Reading a nanobody interface one swap at a time

The target is a DUF3037 domain-containing protein from Intrasporangiaceae, possibly one domain of it: MTTLSHPYQYVVIRCVPRVDRGEFVNVAVVLHSQSADVLAIEAHVDEARLRCLHTNVDVDGVRAGLSTLADICAGRQGAGLPVLPTAGKRFGWISAPRSTVLQPGPLHGGVCSDPLVALTELTDAMVR
The binder is a nanobody, numbered here by simple position along the chain rather than by an antibody scheme: QVQLQESGGGLVQAGGSLRLSCAASGSTFRIYGMDWDRQAPGKQRELVATIDGDGNIDYADSVKGRFTISRDNAKNTVYLQMNSLKPEDTAVYYCNAALISSDDTLRTYWGQGTQVTVSS

The two are predicted to dock like this:
């Protein structure tokens, strides 16, 4: 019996409601596995935790930003989205440091049998 | 647990038509976006057609004018109407979805795929 094993990389996406303060809540995981040809996001917004950091946080804007990351993962095209033909390049763009409300955390890696299952497990551990 | 089930694949002569369906079932959710990808033997998986939550649609250049994506929100189903099929369209077609559950979780799902074979 042959068991397939897939190396992967991931970043945790942080919401920084006030960029000047730098406090954050984890809101998503983005995972890439070249061998499984997977680039995917799972996101969960805890509105109460965000409002504890900034009463007037634009939660709908945060959700819209996370949806934009989902579009990039899928390769969906549109105005303002990067035109990057490979999943690896799109993951590189998503994981690049930035000083916006949604920011990637450090790059991490692992090995799994099913990257979408790994994504859900990481999200449950890091985001929820 | 949400599941995506593709149907409608099969064998068809060049110039013919097929309609693929992708039904999302399980817990209560909203559809953010749904896509059709395909993978031909020996090739990388490619995006064929997309429809996002606002109804914006896009297609790969190779299928424009021949394929039409549509969505029935009441049935949580996305369709791919494939007309004027060519042997180059032979591939496994996958449905992918980004769904938002009632607890405000955005999650990505991939279907198992349905084979489309276009004979010359």
């Amino acid at each position: 019996m042959t068991t397939l094993s897939h190396p992967y990389q991931y970043v945790v996406i942080r919401c920084v409601p006030r960029v000047d303060r730098g406090e954050f809540v984890n809101v998503a995981v983005v995972l890439h596995s070249q061998s499984a040809d997977v680039l995917a996001i799972e996101a969960h917004v805890d509105e109460a935790r965000l409002r504890c950091l900034h009463t007037n946080v634009d939660v709908d804007g945060v959700r819209a930003g996370l949806s934009t990351l989902a579009d990039i993962c899928a390769g969906r095209q549109g105005a303002g989205l990067p035109v990057l033909p490979t999943a690896g390049k799109r993951f590189g763009w998503i994981s690049a440091p930035r000083s916006t409300v949604l920011q990637p955390g450090p790059l991490h890696g692992g090995v799994c049998s099913d990257p979408l299952v790994a994504l859900t497990e990481l999200t449950d551990a890091m985001v929820r | 647990q949400v599941q995506l089930q593709e149907s409608g694949g099969g064998l068809v002569q060049a110039g013919g038509s097929l309609r693929l369906s992708c039904a999302a079932s399980g817990s209560t959710f909203r559809i953010y976006g749904m896509d059709w990808d395909r993978q031909a033997p020996g090739k990388q998986r490619e995006l064929v057609a997309t429809i996002d939550g606002d109804g914006n649609i896009d297609y790969a250049d190779s299928v424009k004018g021949r394929f039409t994506i549509s969505r029935d929100n009441a049935k949580n189903t996305v369709y791919l109407q494939m007309n004027s099929l060519k042997p180059e369209d032979t591939a496994v077609y996958y449905c992918n979805a980004a769904l938002i559950s009632s607890d405000d979780t955005l999650r990505t799902y991939w279907g198992q795929g349905t084979q489309v074979t276009v004979s010359s």
All structures and outcomes here come from a prediction model, not from measurement, and may not reflect real binding.

The first step is Tyr32His, in the binder's CDR1. It is predicted to be roughly neutral, so the parent sequence keeps Tyr32. The tyrosine hydrogen-bonds to target Asp71 and to the backbone of target Ser67, and rests against both residues. Histidine keeps all of these contacts. Both side chains are aromatic and polar, which probably explains the near tie.

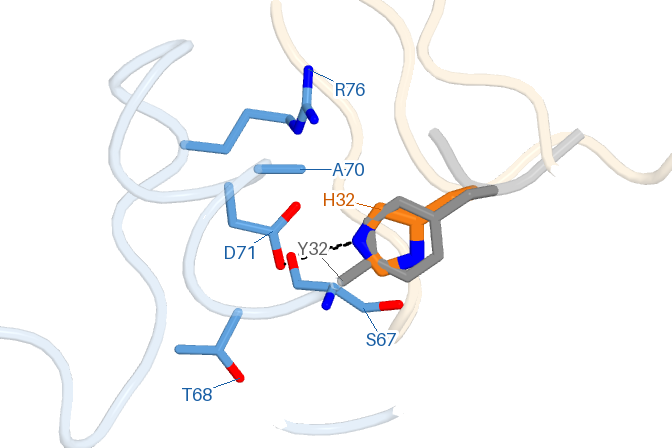
Tyr32His beside target Ser67, Asp71 and Arg76, with the old side chain gray, the new one orange and the target blue. Each close-up shows one of several predicted models, with close polar atoms joined by dashes; the text counts only contacts that most of the models share.

The next step combines Asp35Ser in CDR1 with Asp104Gln and Thr108Ile in CDR3. Together they are predicted to be strongly deleterious, and none is kept. In the parent sequence, Asp35 forms a salt bridge with target Arg76, Asp104 forms one with target Arg63, and Thr108 hydrogen-bonds to the backbone of target Ile41. The model cannot place the variant reliably, so its new contacts are unknown. Losing two negative charges that face arginines may contribute, but the swaps cannot be separated.

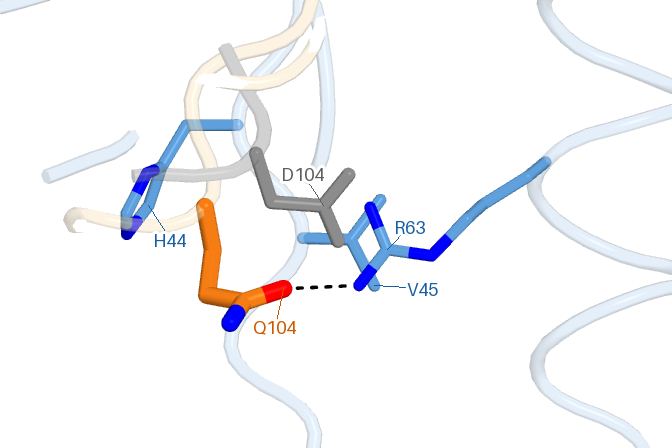
Asp104Gln near target His44, Val45 and Arg63.

Now come Thr50Glu in CDR2 and Asp104Met and Thr105His in CDR3. The trio comes out far behind in the prediction and is dropped. Thr50 lies against target Arg76, Asp104 pairs with target Arg63, and Thr105 hydrogen-bonds to target His44 and Arg128. Again the variant has no dependable placement. Methionine cannot replace the charge of Asp104, a plausible part of the loss, though the group hides each swap's share.

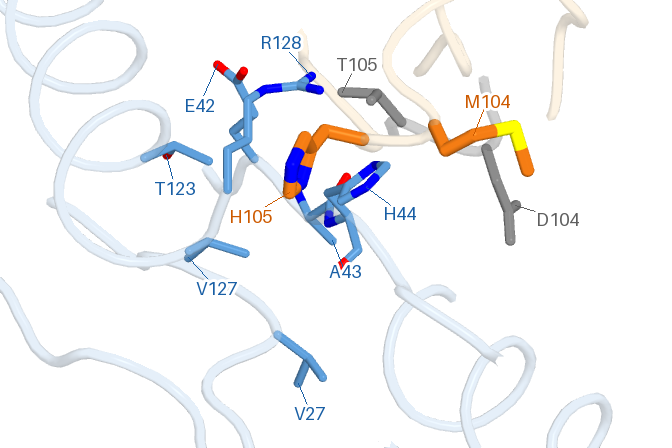
Asp104Met and Thr105His, laid onto the earlier design's pose, near target Glu42, His44 and Arg128.

Another trio follows: Asp35Glu in CDR1, with Thr105Gln and Arg107Tyr in CDR3. It is predicted to be highly deleterious, and the parent sequence stands. Arg107 forms a salt bridge with target Glu42, although target Arg128, also positive, is close by. Tyrosine has no charge to offer Glu42, which may hurt. Glutamate at 35 keeps the negative charge, yet without a trustworthy pose its effect cannot be judged.

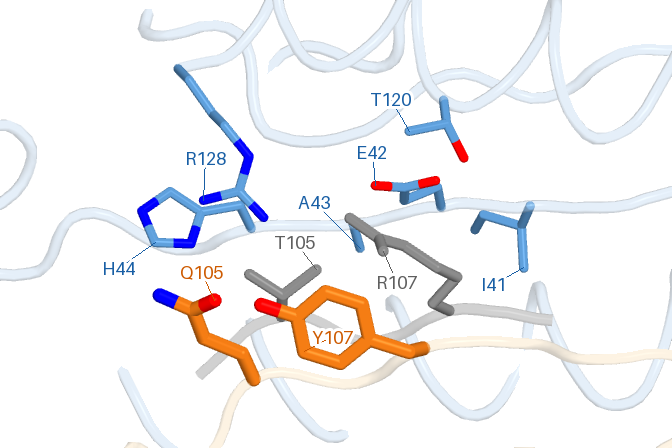
Thr105Gln and Arg107Tyr, laid onto the earlier design's pose, near target Glu42, His44 and Arg128.

Three CDR3 swaps are made together next: Asp104Leu, Leu106His and Thr108Val. The prediction puts them far behind, and all are discarded. Leu106 rests on target Ala43 and shares a backbone-to-backbone hydrogen bond with it. The swaps remove a charge at 104, greasy character at 106 and a hydroxyl at 108. Any of these could matter, but the model gives no clear pose from which to tell.

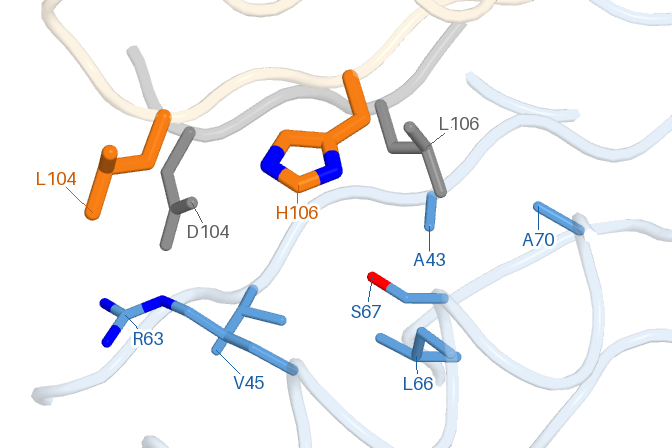
Asp104Leu and Leu106His, laid onto the earlier design's pose, near target Ala43, Arg63, Leu66 and Ala70.

Position 32 returns alone as Tyr32Lys. This swap is predicted to be beneficial and joins the parent sequence. Lysine keeps a hydrogen bond to target Ser67 and forms a salt bridge with target Asp71, where tyrosine had only a hydrogen bond. The likely advantage is its positive charge facing an acid, even with the positive target Arg76 nearby.

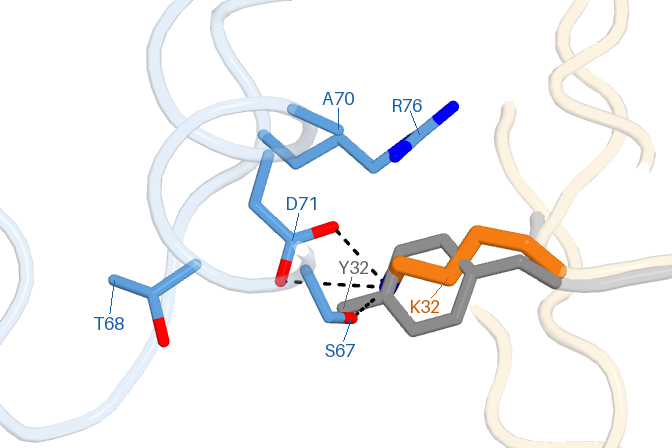
Tyr32Lys beside target Ser67, Asp71 and Arg76.

Leu106Ala trims a single CDR3 side chain. It is predicted to be severely deleterious, so Leu106 stays. The leucine touches target Ala43 with its side chain as well as through the backbone bond. Alanine is much smaller and offers less greasy surface, a reasonable explanation, although the variant's own contacts cannot be read with confidence.

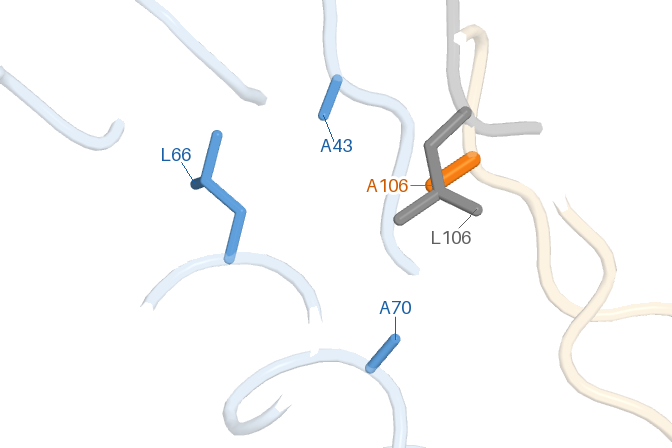
Leu106Ala near target Ala43, Leu66 and Ala70.

Next to Lys32, the swap Gly33Phe adds a large side chain to CDR1. It comes out ahead in the prediction and is carried forward. Glycine makes only slight contact with target Arg76, while phenylalanine lies against target Ala70, Ala74 and Arg76. The added greasy, aromatic surface probably helps. Lys32 also gains contact with target Ala70.

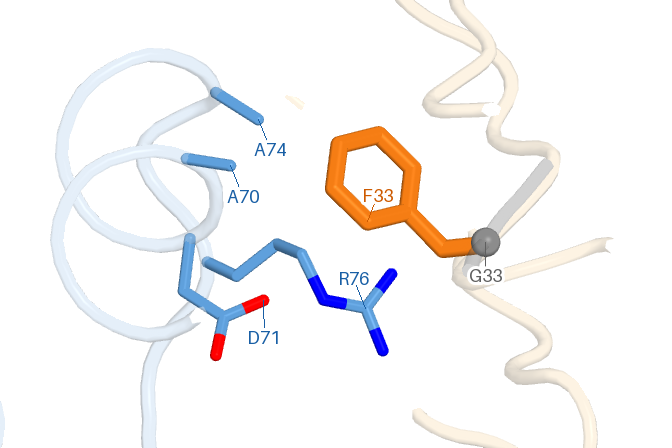
Gly33Phe beside target Ala70, Ala74 and Arg76.

The following step joins Thr50Asn in CDR2 to Asp104Gly and Leu106Gln in CDR3. It is predicted to be deleterious by a wide margin, and the parent sequence is unchanged. Asp104 still pairs with target Arg63, and Leu106 still bonds to the backbone of target Ala43. Glycine brings no charge to Arg63, which may be costly, but the pose is too uncertain to divide the blame.

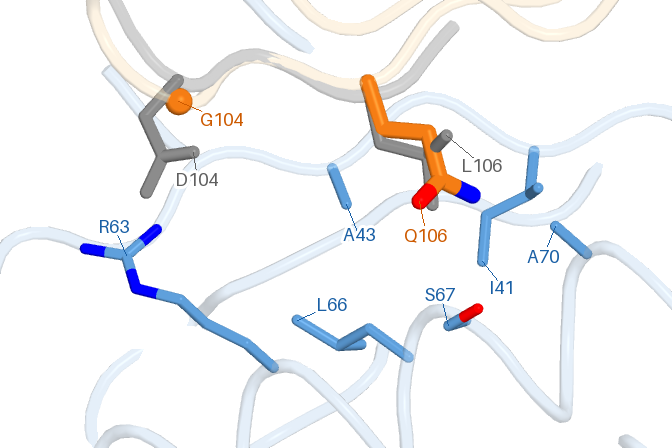
Asp104Gly and Leu106Gln near target Ala43, Arg63, Leu66 and Ala70.

Phe33Gln then tests a polar side chain at the newly filled position. It falls behind in the prediction, and Phe33 remains. Glutamine still lies against target Arg76 but loses target Ala70 and Ala74. A polar side chain is probably a poorer partner for those two small, greasy residues.

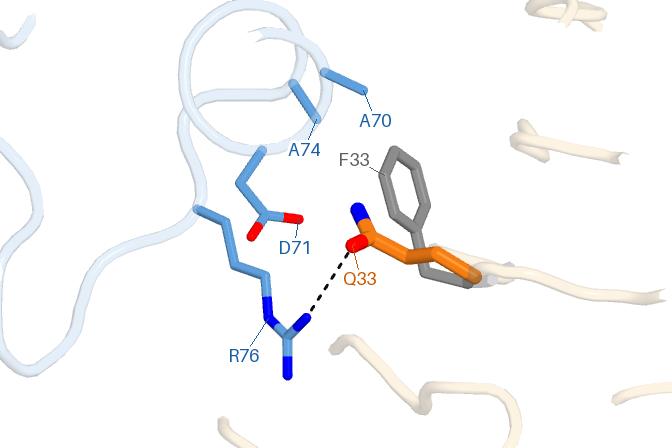
Phe33Gln beside target Ala70, Ala74 and Arg76.

Three swaps arrive together: Phe33Asn and Asp35Gln in CDR1, and Ser102Asp in CDR3. The set is predicted to be beneficial, and all three enter the parent sequence. Asn33 keeps only the contact with target Arg76. Gln35 gives up a salt bridge with Arg76 but hydrogen-bonds both to it and to the backbone of target Ala74. Residue 102 has no steady target contact before or after. The bonds of Gln35 may help, but nothing isolates them.

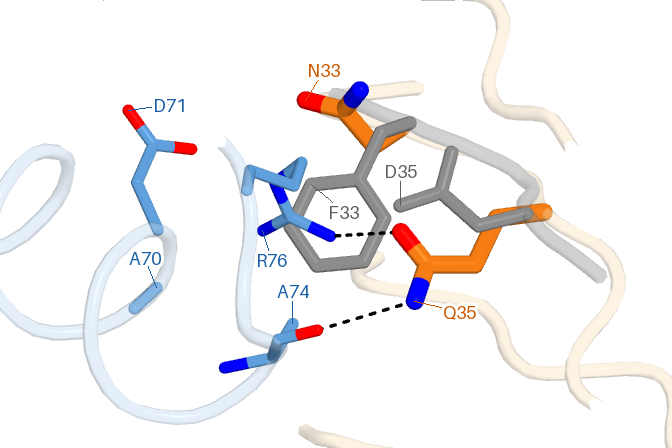
Phe33Asn and Asp35Gln beside target Ala70, Ala74 and Arg76.

Thr105His is now tried by itself in CDR3. The prediction places it far behind, so Thr105 is retained. Locally, histidine looks well connected: it hydrogen-bonds to target Glu42 and Arg128 and also touches target His44. Elsewhere, however, Lys32 loses its salt bridge with target Asp71. The larger ring may disturb the fit, and the local contacts alone would not reveal the loss.

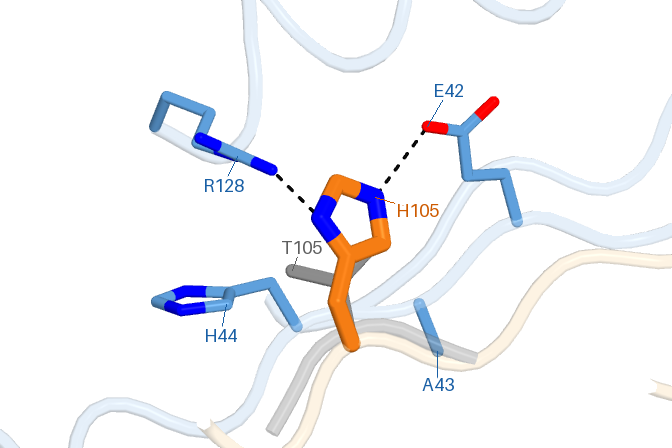
Thr105His near target Glu42, His44 and Arg128.

Lys32Tyr reverses an earlier swap in the current background. It is predicted to be deleterious, and Lys32 is kept. Tyrosine recovers its hydrogen bonds to target Asp71 and the backbone of target Ser67, but the salt bridge disappears. This agrees with the earlier inference that positive charge suits the site.

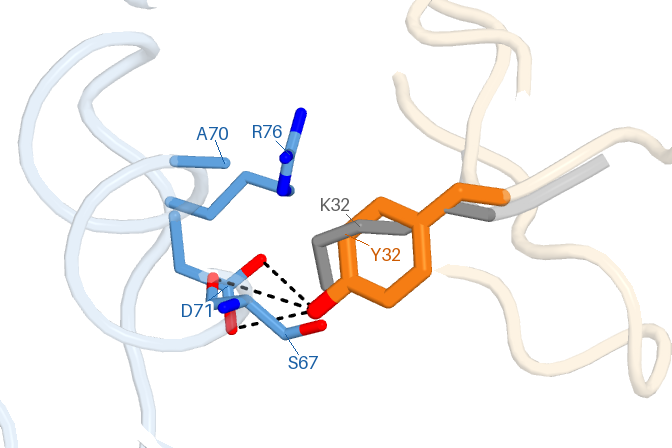
Lys32Tyr beside target Ser67, Ala70, Asp71 and Arg76.

At Thr105Lys, a neutral CDR3 side chain becomes positive. The swap comes out behind and is not adopted. Lysine forms salt bridges with target Glu42 and Asp124, but the threonine's hydrogen bonds to target His44 and Arg128 are gone. Placing a positive charge close to Arg128 probably offsets some of the gain.

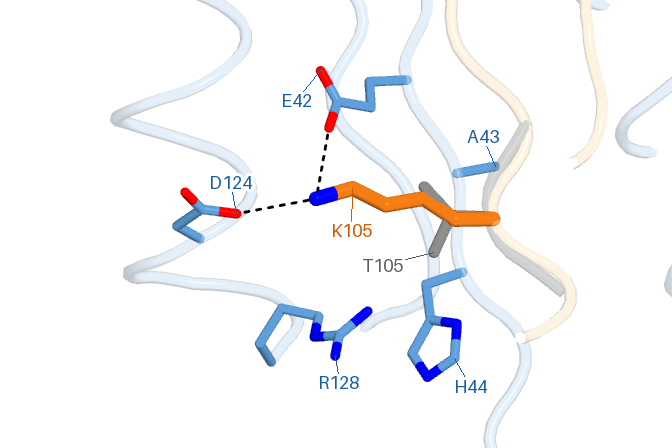
Thr105Lys near target Glu42, His44, Asp124 and Arg128.

Leu106Phe enlarges the CDR3 side chain. It is predicted to be strongly deleterious, leaving leucine in place. Phenylalanine keeps the backbone bond to target Ala43 and touches target Ile41, Ala43 and Ala70, more than leucine does. Yet Lys32 loses its salt bridge with target Asp71. The extra bulk may cost more across the interface than it earns locally.

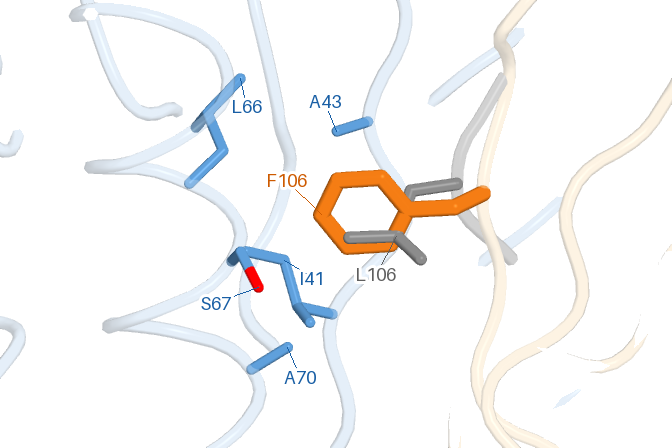
Leu106Phe near target Ile41, Ala43, Leu66 and Ala70.

Lys32Thr puts a short, neutral side chain in CDR1. The prediction is markedly deleterious, and the swap is rejected. Threonine makes no steady contact with the target, so the links to target Ser67, Ala70 and Asp71 all vanish. It is probably too short and lacks the charge for Asp71. In CDR3, Thr108 also loses its contacts with target Ala40 and Ile41.

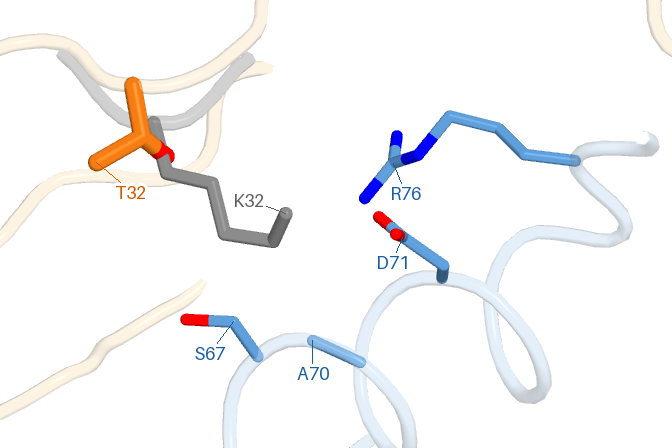
Lys32Thr beside target Ser67, Ala70, Asp71 and Arg76.

Leu106Ile changes the shape of the side chain but not its greasy nature. It is predicted to be deleterious, so the parent sequence still carries Leu106. Isoleucine keeps the backbone bond and touches target Ala43 and Leu66. Away from it, Gln35 loses its hydrogen bond to target Arg76, and Thr105 no longer rests on target Arg128. With gains and losses mixed, the contacts do not clearly explain the result.

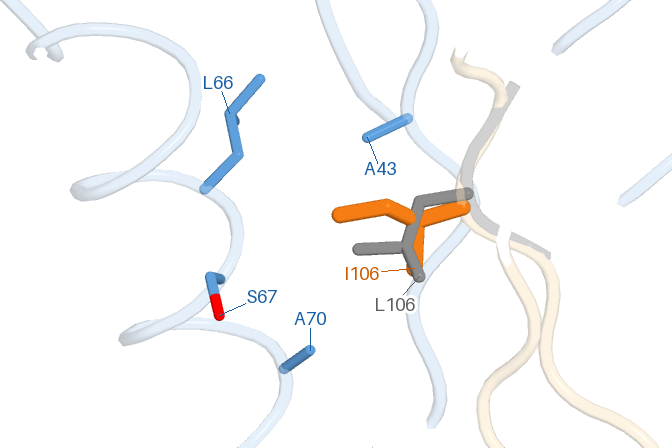
Leu106Ile near target Ala43, Leu66, Ser67 and Ala70.

Lys32Leu, Asn33Met and Gln35Asp rework CDR1 together. They come out far behind in the prediction, and none is accepted. Lys32 bridges to target Asp71, Asn33 lies against target Arg76, and Gln35 bonds to Arg76 and the backbone of target Ala74. Leucine cannot supply the charge that Asp71 meets in lysine, a likely factor. The variant's placement is unclear, so the other two swaps cannot be assessed.

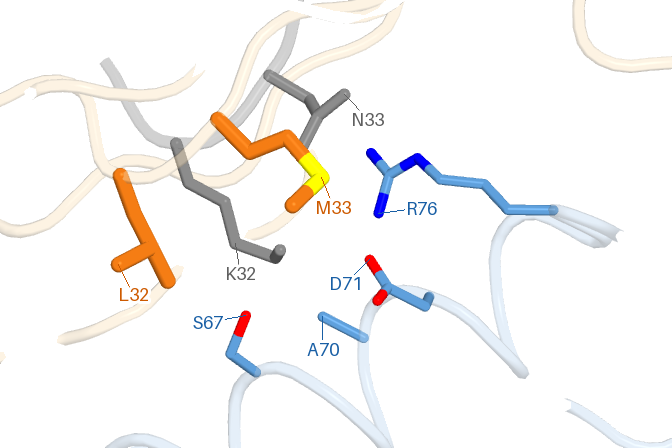
Lys32Leu and Asn33Met beside target Ser67, Ala70, Asp71 and Arg76.

The best design overall therefore carries Tyr32Lys, Gly33Asn, Asp35Gln and Ser102Asp, and is predicted to be far ahead of the starting sequence: QVQLQESGGGLVQAGGSLRLSCAASGSTFRIKNMQWDRQAPGKQRELVATIDGDGNIDYADSVKGRFTISRDNAKNTVYLQMNSLKPEDTAVYYCNAALISDDDTLRTYWGQGTQVTVSS

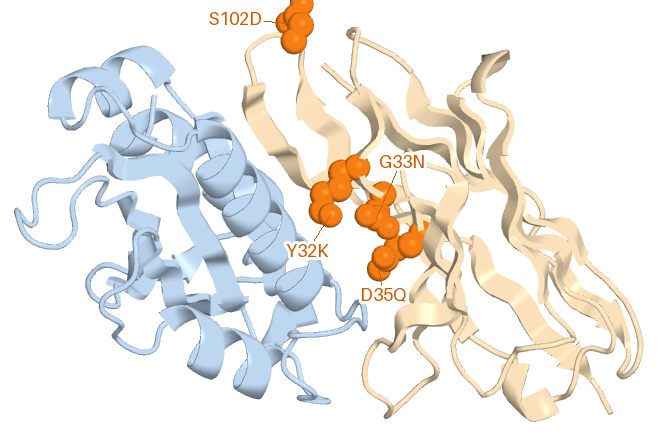
The whole final complex, with the target pale blue, the binder pale orange and the side chains that differ from the start shown as orange spheres.

What does this target want from a binder? At position 32, the predictions favor a long, positive side chain that reaches target Asp71. Tyrosine and histidine serve less well, and threonine does poorly. Position 33 should contact target Arg76. Phenylalanine beats glycine and glutamine there, while asparagine succeeds only alongside two other swaps, so its own merit is unproven. The same doubt covers glutamine at 35 and aspartate at 102.

In CDR3, the predictions favor leucine at 106: alanine, phenylalanine and isoleucine all fall behind, so both greasy character and fit seem to matter. Threonine suits 105 better than histidine or lysine. It also seems sensible to keep Asp104 facing target Arg63, Arg107 facing target Glu42, and Thr108 near target Ile41, though these were changed only within groups. Avoid removing a charge that has an opposite partner, adding positive charge beside target Arg128, or trusting extra local contacts when the rest of the interface shifts.